Q: The target is a 4Fe-4S ferredoxin: MSEENEEEDLTRRRLLKLAERQKIKLPRGKVIIIKDRCKGCGFCIEFCPQGVLVQSEEFNALGYHPPKLVEEPPFKVCINCSFCTSICPEFAIFSIPLEEEEEKEYG
The starting antibody Fv, numbered sequentially along each chain, is: VH: EVQLVQSGAEVKKPGSSVKVSCKASGGTFSIVVYSWVRQAPGQGLEWMGVILANYGITNYAQKFQGRVTITADESTSTAYMELSSLRSEDTAVYYCARLDLSGPFQWYWGQGTLVTVSS VL: NFMLTQPHSVSESPGKTVTISCTRSSGSISSYNVQWYQQRPGSAPTTVIYENSKRPSGVPDRFSGSIDSSSNSASLTISGLKTEDEADYYCQSDDYNLRIHVFGGGTKLTVL

A: All structures here come from models, and the effects on binding are predicted from them rather than measured.

Q: What does heavy I57->L, in CDR-H2, do?

A: The modelled interface improves. Leucine lies against target F47 and F83 just as isoleucine does, and heavy N59 now also reaches F47. The different branching may fit these rings more comfortably. This mutant becomes the running best.

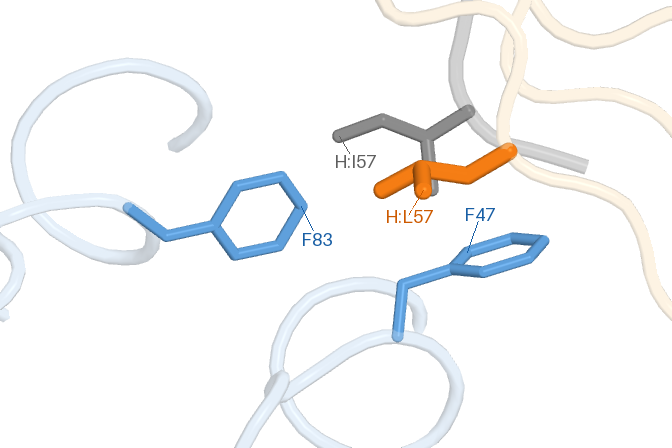
Heavy I57->L beside target F47 and F83, with the old side chain gray, the new one orange and target residues blue. Throughout, dashed lines are the polar contacts of just the one model drawn; a bond that most other predictions lack is treated as absent in the text.

Q: How about heavy Y55->F and N59->F in CDR-H2, with light Y32->L in CDR-L1?

A: The mutant ranks far worse, and its position on the target is too uncertain to describe. Phenylalanine cannot make the hydrogen bonds from heavy Y55 to target S86 or from heavy N59 to target E46. Light Y32, which rests on target Q55, changes too, so the cause stays open.

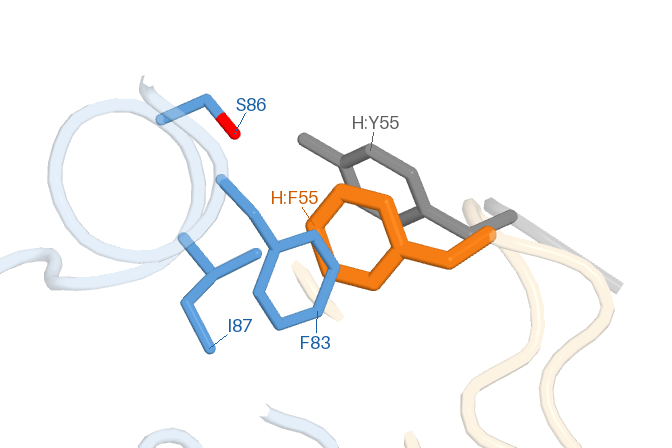
Heavy Y55->F, laid onto the earlier pose, near target F83, S86 and I87.

Q: And light Y96->H alone, in CDR-L3?

A: It ranks about level with the running best and is not kept. Histidine preserves tyrosine's hydrogen bond to the target C41 backbone and its contacts with target C41, G42, F43, I45 and E46. An added hydrogen bond to E46 brings no clear benefit here.

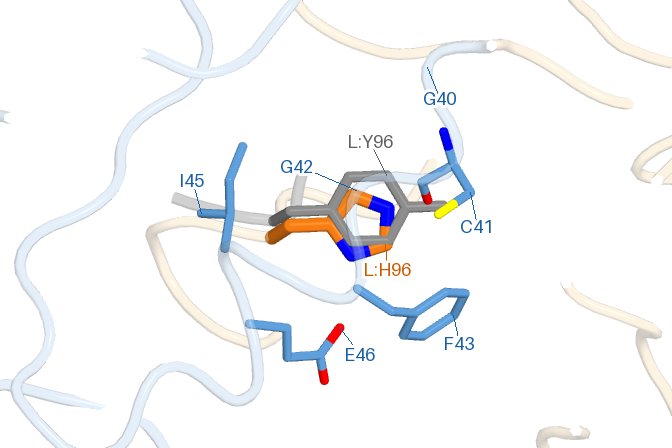
Light Y96->H among target C41, G42, F43, I45 and E46.

Q: What comes of heavy T58->W in CDR-H2, with heavy L101->V and S102->Y in CDR-H3?

A: Together they are expected to hurt. Heavy W58 finds no lasting partner, heavy V101 keeps target F43 but trades P89 for I87, and heavy Y102 bonds to the target S86 backbone. Losses elsewhere, including heavy Y55 against target I87, may outweigh the gains.

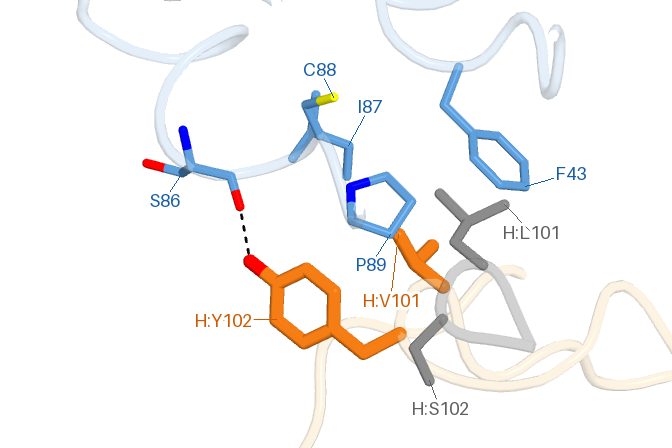
Heavy L101->V and S102->Y near target F43, S86, I87 and P89.

Q: How do heavy L52->H and L57->I in CDR-H2 fare with light S31->V in CDR-L1?

A: This mutant underperforms in silico. Heavy H52 keeps target F47 but meets I87 instead of F83. Light V31 touches target Q55 and E57, without the earlier backbone hydrogen bond to Q55. Restoring heavy I57 undoes a favorable mutation, which plausibly explains some of the decline.

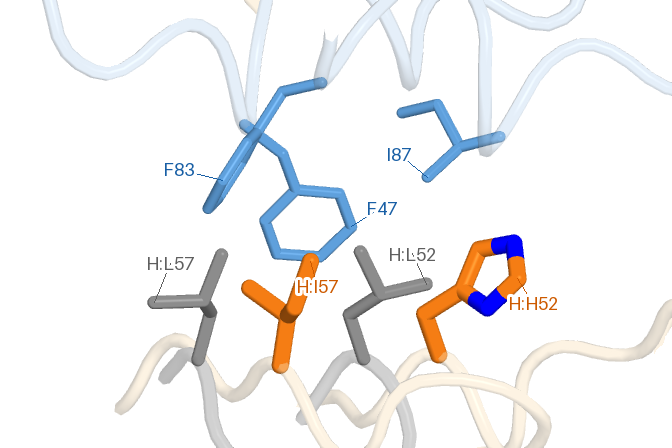
Heavy L57->I and L52->H beside target F47, F83 and I87.

Q: What about heavy L99->Y in CDR-H3, with light S31->T and Y96->Q?

A: The ranking is essentially unchanged, and the running best stays. Light Q96 gives up target C41 and F43, while heavy 99, previously on F43 alone, now covers both. Light T31 leans on target Q55 in place of a backbone hydrogen bond. One chain may be compensating for the other.

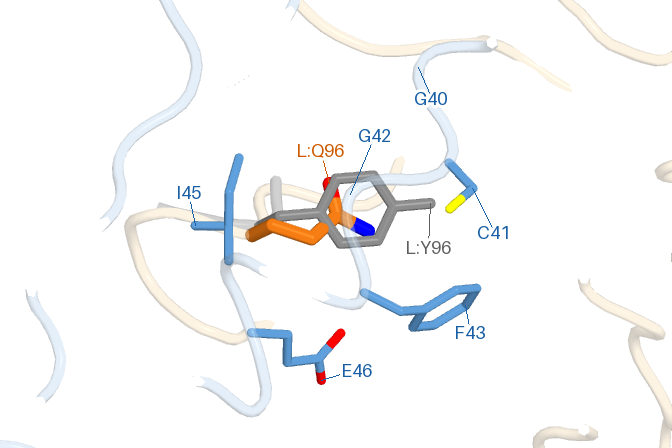
Light Y96->Q with target C41, G42, F43, I45 and E46.

Q: Suppose heavy Y55->L and L57->F are combined with light Y96->H?

A: The mutant ranks higher and becomes the running best, carrying all three forward. Heavy F57 sets an aromatic ring against target F47 and F83. Heavy L55 loses the hydrogen bond to target S86 and only grazes that area, while heavy I31 gains target P89 and heavy L52 moves from target F83 to I87. Light H96 again bonds to target E46. Since that mutation is neutral alone, the gain probably involves the CDR-H2 changes.

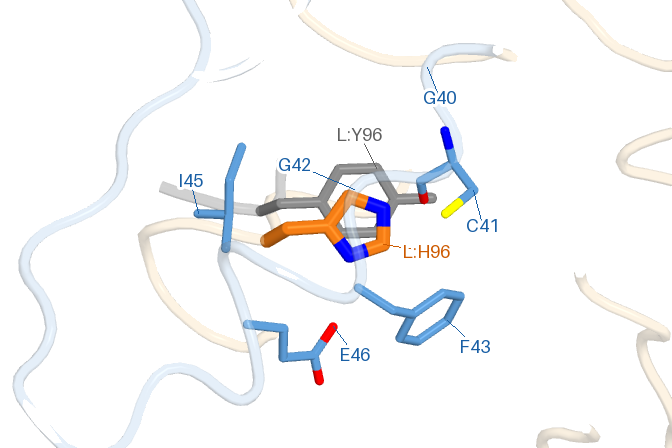
Light Y96->H alongside target C41, G42, F43, I45 and E46.

Q: What happens with heavy L99->I and F105->Y in CDR-H3, plus light Y32->F?

A: The modelled interface deteriorates sharply. Heavy I99 meets target F43 and light F32 stays on target Q55, but heavy Y105 leaves F43 for target K39, and the antibody shifts position. Each mutation looks conservative, and none can be blamed individually.

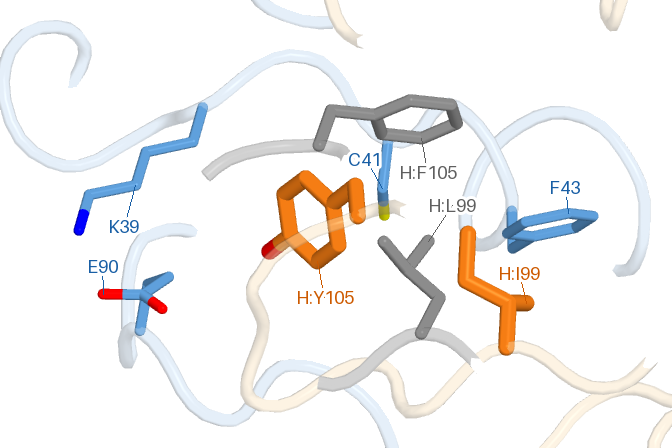
Heavy F105->Y and L99->I near target K39, C41, F43 and E90.

Q: And heavy W107->M in CDR-H3, with light Y32->T in CDR-L1 and E51->V in CDR-L2?

A: That combination ranks lower. Heavy M107 loses tryptophan's hold on target F43, light T32 only brushes target Q55, and light V51 touches target Y64 without glutamate's hydrogen bond. All three side chains shrink, so the cost may be shared.

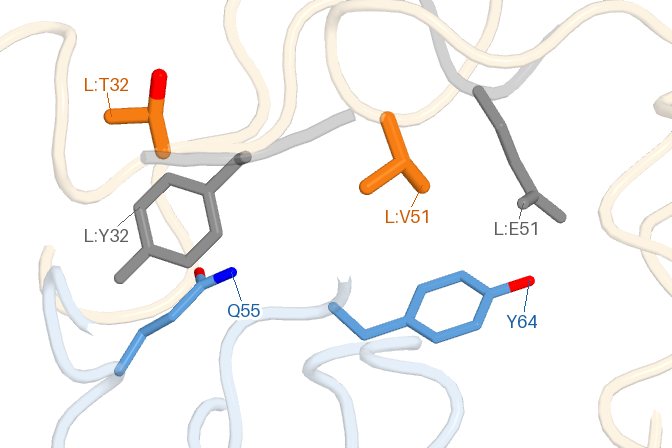
Light E51->V and Y32->T beside target Q55 and Y64.

Q: Where does heavy L99->V, with light S31->T and H96->F, place?

A: It ranks worse than the running best. Heavy V99 loses an already faint contact with target F43, while light T31 retains the backbone hydrogen bond to target Q55. Light F96 covers the same surface as histidine but cannot hydrogen-bond to target C41 or E46, which may contribute.

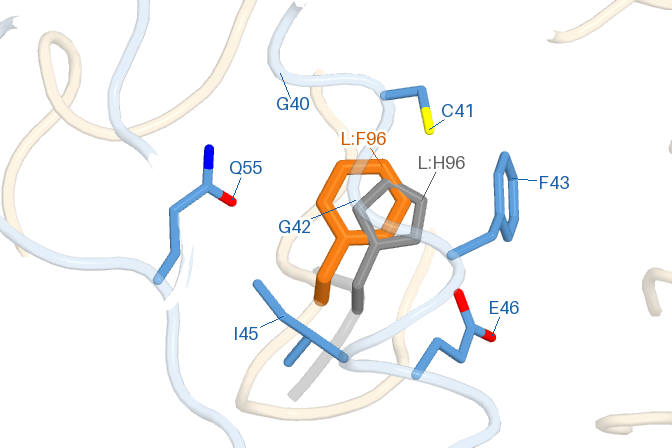
Light H96->F among target C41, G42, F43, I45 and E46.

Q: What does light N97->L, in CDR-L3, do by itself?

A: It is expected to hurt badly. Asparagine sits against target V54, whereas the leucine mutant has no reliable placement, so contacts cannot explain the drop. One possibility is that the nearby target backbone makes this spot too polar for leucine.

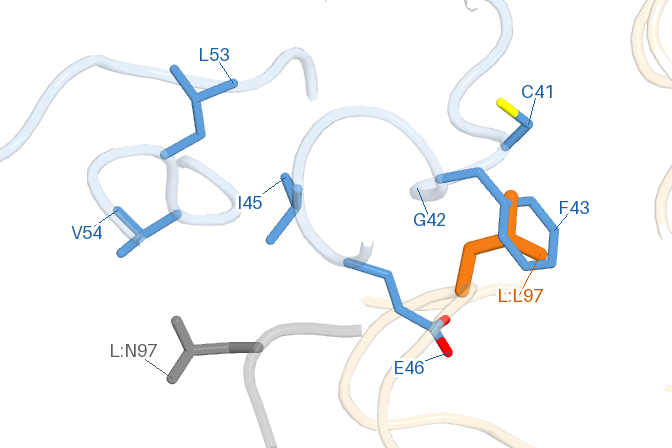
Light N97->L, laid onto the earlier pose, near target I45, L53 and V54.

Q: And heavy F105->G by itself?

A: This ranks far lower, and the prediction settles on no dependable arrangement. In the running best, the phenylalanine covers target C41 and F43. Glycine removes that hydrophobic cover and may also loosen CDR-H3.

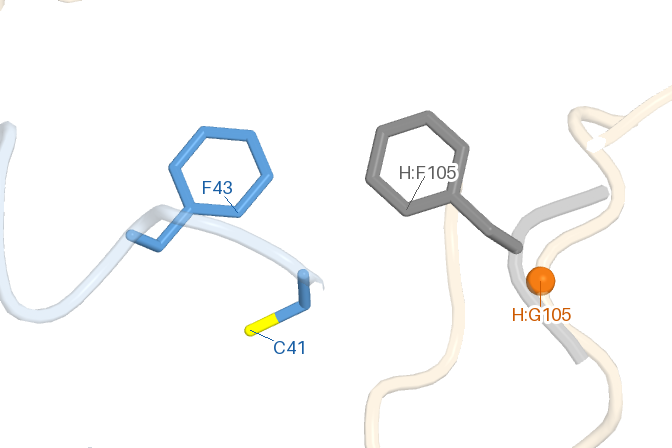
Heavy F105->G, laid onto the earlier pose, beside target C41 and F43.

Q: How does CDR-L1 respond to light S30->I, Y32->F and N33->S?

A: The mutant underperforms in silico. Light I30 adds contact with target F59, light F32 stays on target Q55, and light S33 loses a marginal touch on target G40. Farther away, heavy I31 and L52 let go of target P89 and I87, respectively. The contacts point to no single cause.

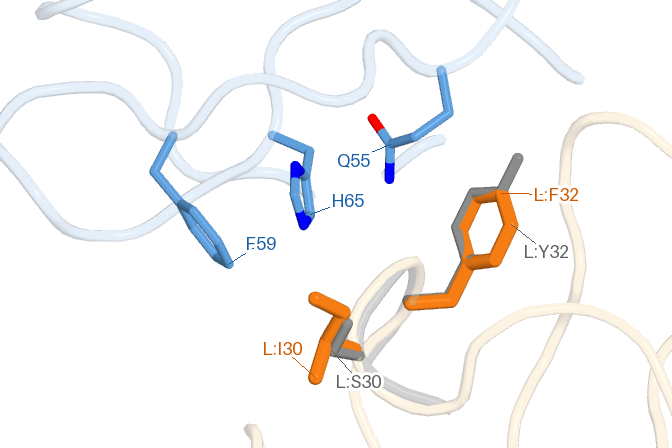
Light S30->I and Y32->F near target Q55, F59 and H65, with the old binder laid onto the new pose.

Q: What about heavy T58->L, with light E51->Y and N97->Y?

A: The modelled interface deteriorates greatly. Heavy L58 makes only glancing contact, light Y51 hydrogen-bonds to the target K39 backbone instead of target Y64, and light Y97 reaches target I45 as well as V54. The antibody sits differently, and light K54 also loses its bond to Y64. The added rings may be hard to accommodate.

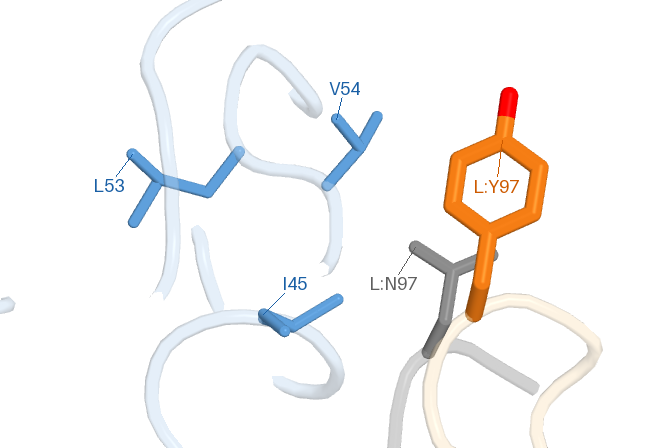
Light N97->Y beside target I45, L53 and V54.

Q: What about heavy F57->M and T58->V, with light N97->R?

A: This mutant outperforms the running best in silico and replaces it. Heavy M57 maintains contact with target F47 and F83, and heavy V58 remains peripheral. Light R97 keeps target V54, adds I45 and hydrogen-bonds to the target backbone at G51 and L53. Arginine's long stem and hydrogen-donating tip plausibly suit this mixed surface, although its contribution is not isolated.

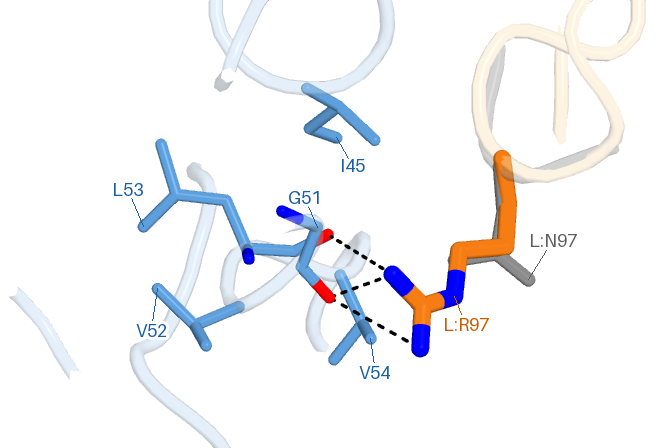
Light N97->R with target I45, G51, L53 and V54.

Q: How does light E51->I fare alone?

A: It ranks worse. Isoleucine touches target Y64 but cannot accept a hydrogen bond from its hydroxyl as glutamate can, and light S31 loses its backbone bond to target Q55. As with valine and tyrosine at light 51, the missing bond to Y64 is a likely factor.

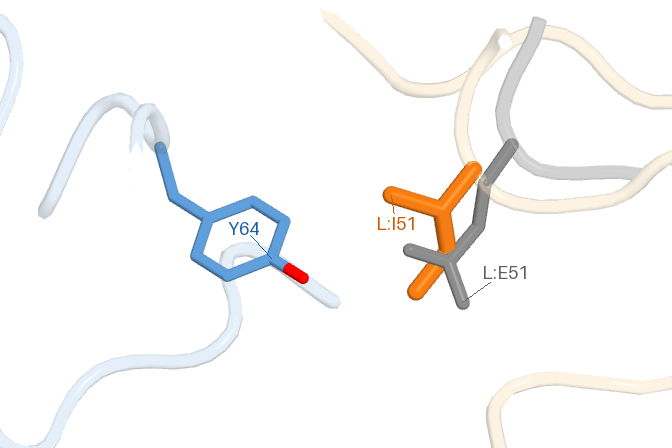
Light E51->I beside target Y64.

Q: What is the effect of light H96->Y at this point?

A: The reversal is expected to hurt. Tyrosine keeps the hydrogen bond to the target C41 backbone and covers a similar area, but drops the bond to target E46. The two residues rank about equally in the earlier background, so histidine's advantage seems to depend on the surrounding sequence.

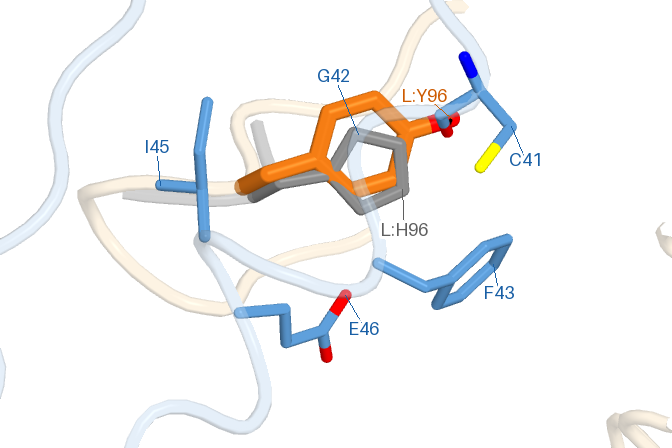
Light H96->Y among target C41, G42, F43, I45 and E46.

Q: And heavy V33->H in CDR-H1, with light N33->Q in CDR-L1 and R99->K in CDR-L3?

A: The mutant ranks much lower. Heavy H33 reaches target F47 as well as F43, and light Q33 bonds to the target K39 backbone. Light K99 keeps its charge and its contact with target E46, but loses arginine's hydrogen bonds to the E46 and C48 backbone. That loss may matter, as may placing a polar histidine against hydrophobic rings.

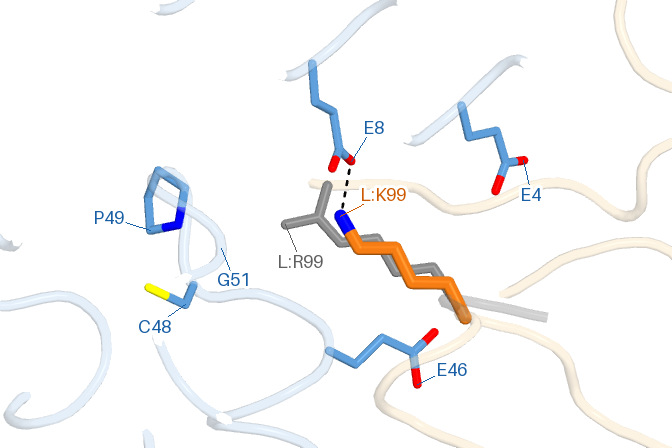
Light R99->K near target E46, C48, P49 and G51.

Q: Which design is the best overall?

A: The one carrying heavy Y55->L, I57->M and T58->V with light Y96->H and N97->R. It ranks far better than the start, and its interface is predicted with confidence.

Its sequence is: VH: EVQLVQSGAEVKKPGSSVKVSCKASGGTFSIVVYSWVRQAPGQGLEWMGVILANLGMVNYAQKFQGRVTITADESTSTAYMELSSLRSEDTAVYYCARLDLSGPFQWYWGQGTLVTVSS VL: NFMLTQPHSVSESPGKTVTISCTRSSGSISSYNVQWYQQRPGSAPTTVIYENSKRPSGVPDRFSGSIDSSSNSASLTISGLKTEDEADYYCQSDDHRLRIHVFGGGTKLTVL

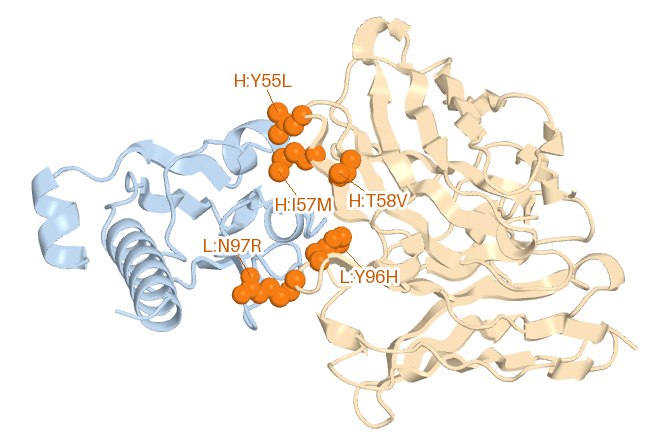
The whole final complex, with the target pale blue, the binder pale orange and side chains that differ from the start as orange spheres.

Q: What does this target want from a binder?

A: The predictions favor hydrophobic heavy-chain residues over target F43, F47, F83, I87 and P89. Heavy V33, L99, L101 and W107 surround F43, while heavy I31, L52, L55 and M57 cover the rest. At heavy 57, leucine ranks above isoleucine, and phenylalanine and methionine both appear in improved combinations. Heavy 105 is best left as phenylalanine, next to target C41.

On the light chain, they favor well-placed hydrogen bonds: E51 and K54 to target Y64, H96 and H101 to target E46, and R97 and R99 to the target backbone.

Single mutations argue against glycine at heavy 105, leucine at light 97, isoleucine at light 51 and, in the final background, tyrosine at light 96. Replacing light Y32, light R99 or heavy W107 also looks risky, though that evidence comes only from combinations. Overall, the predictions favor refining the hydrophobic fit while preserving the light chain's polar contacts.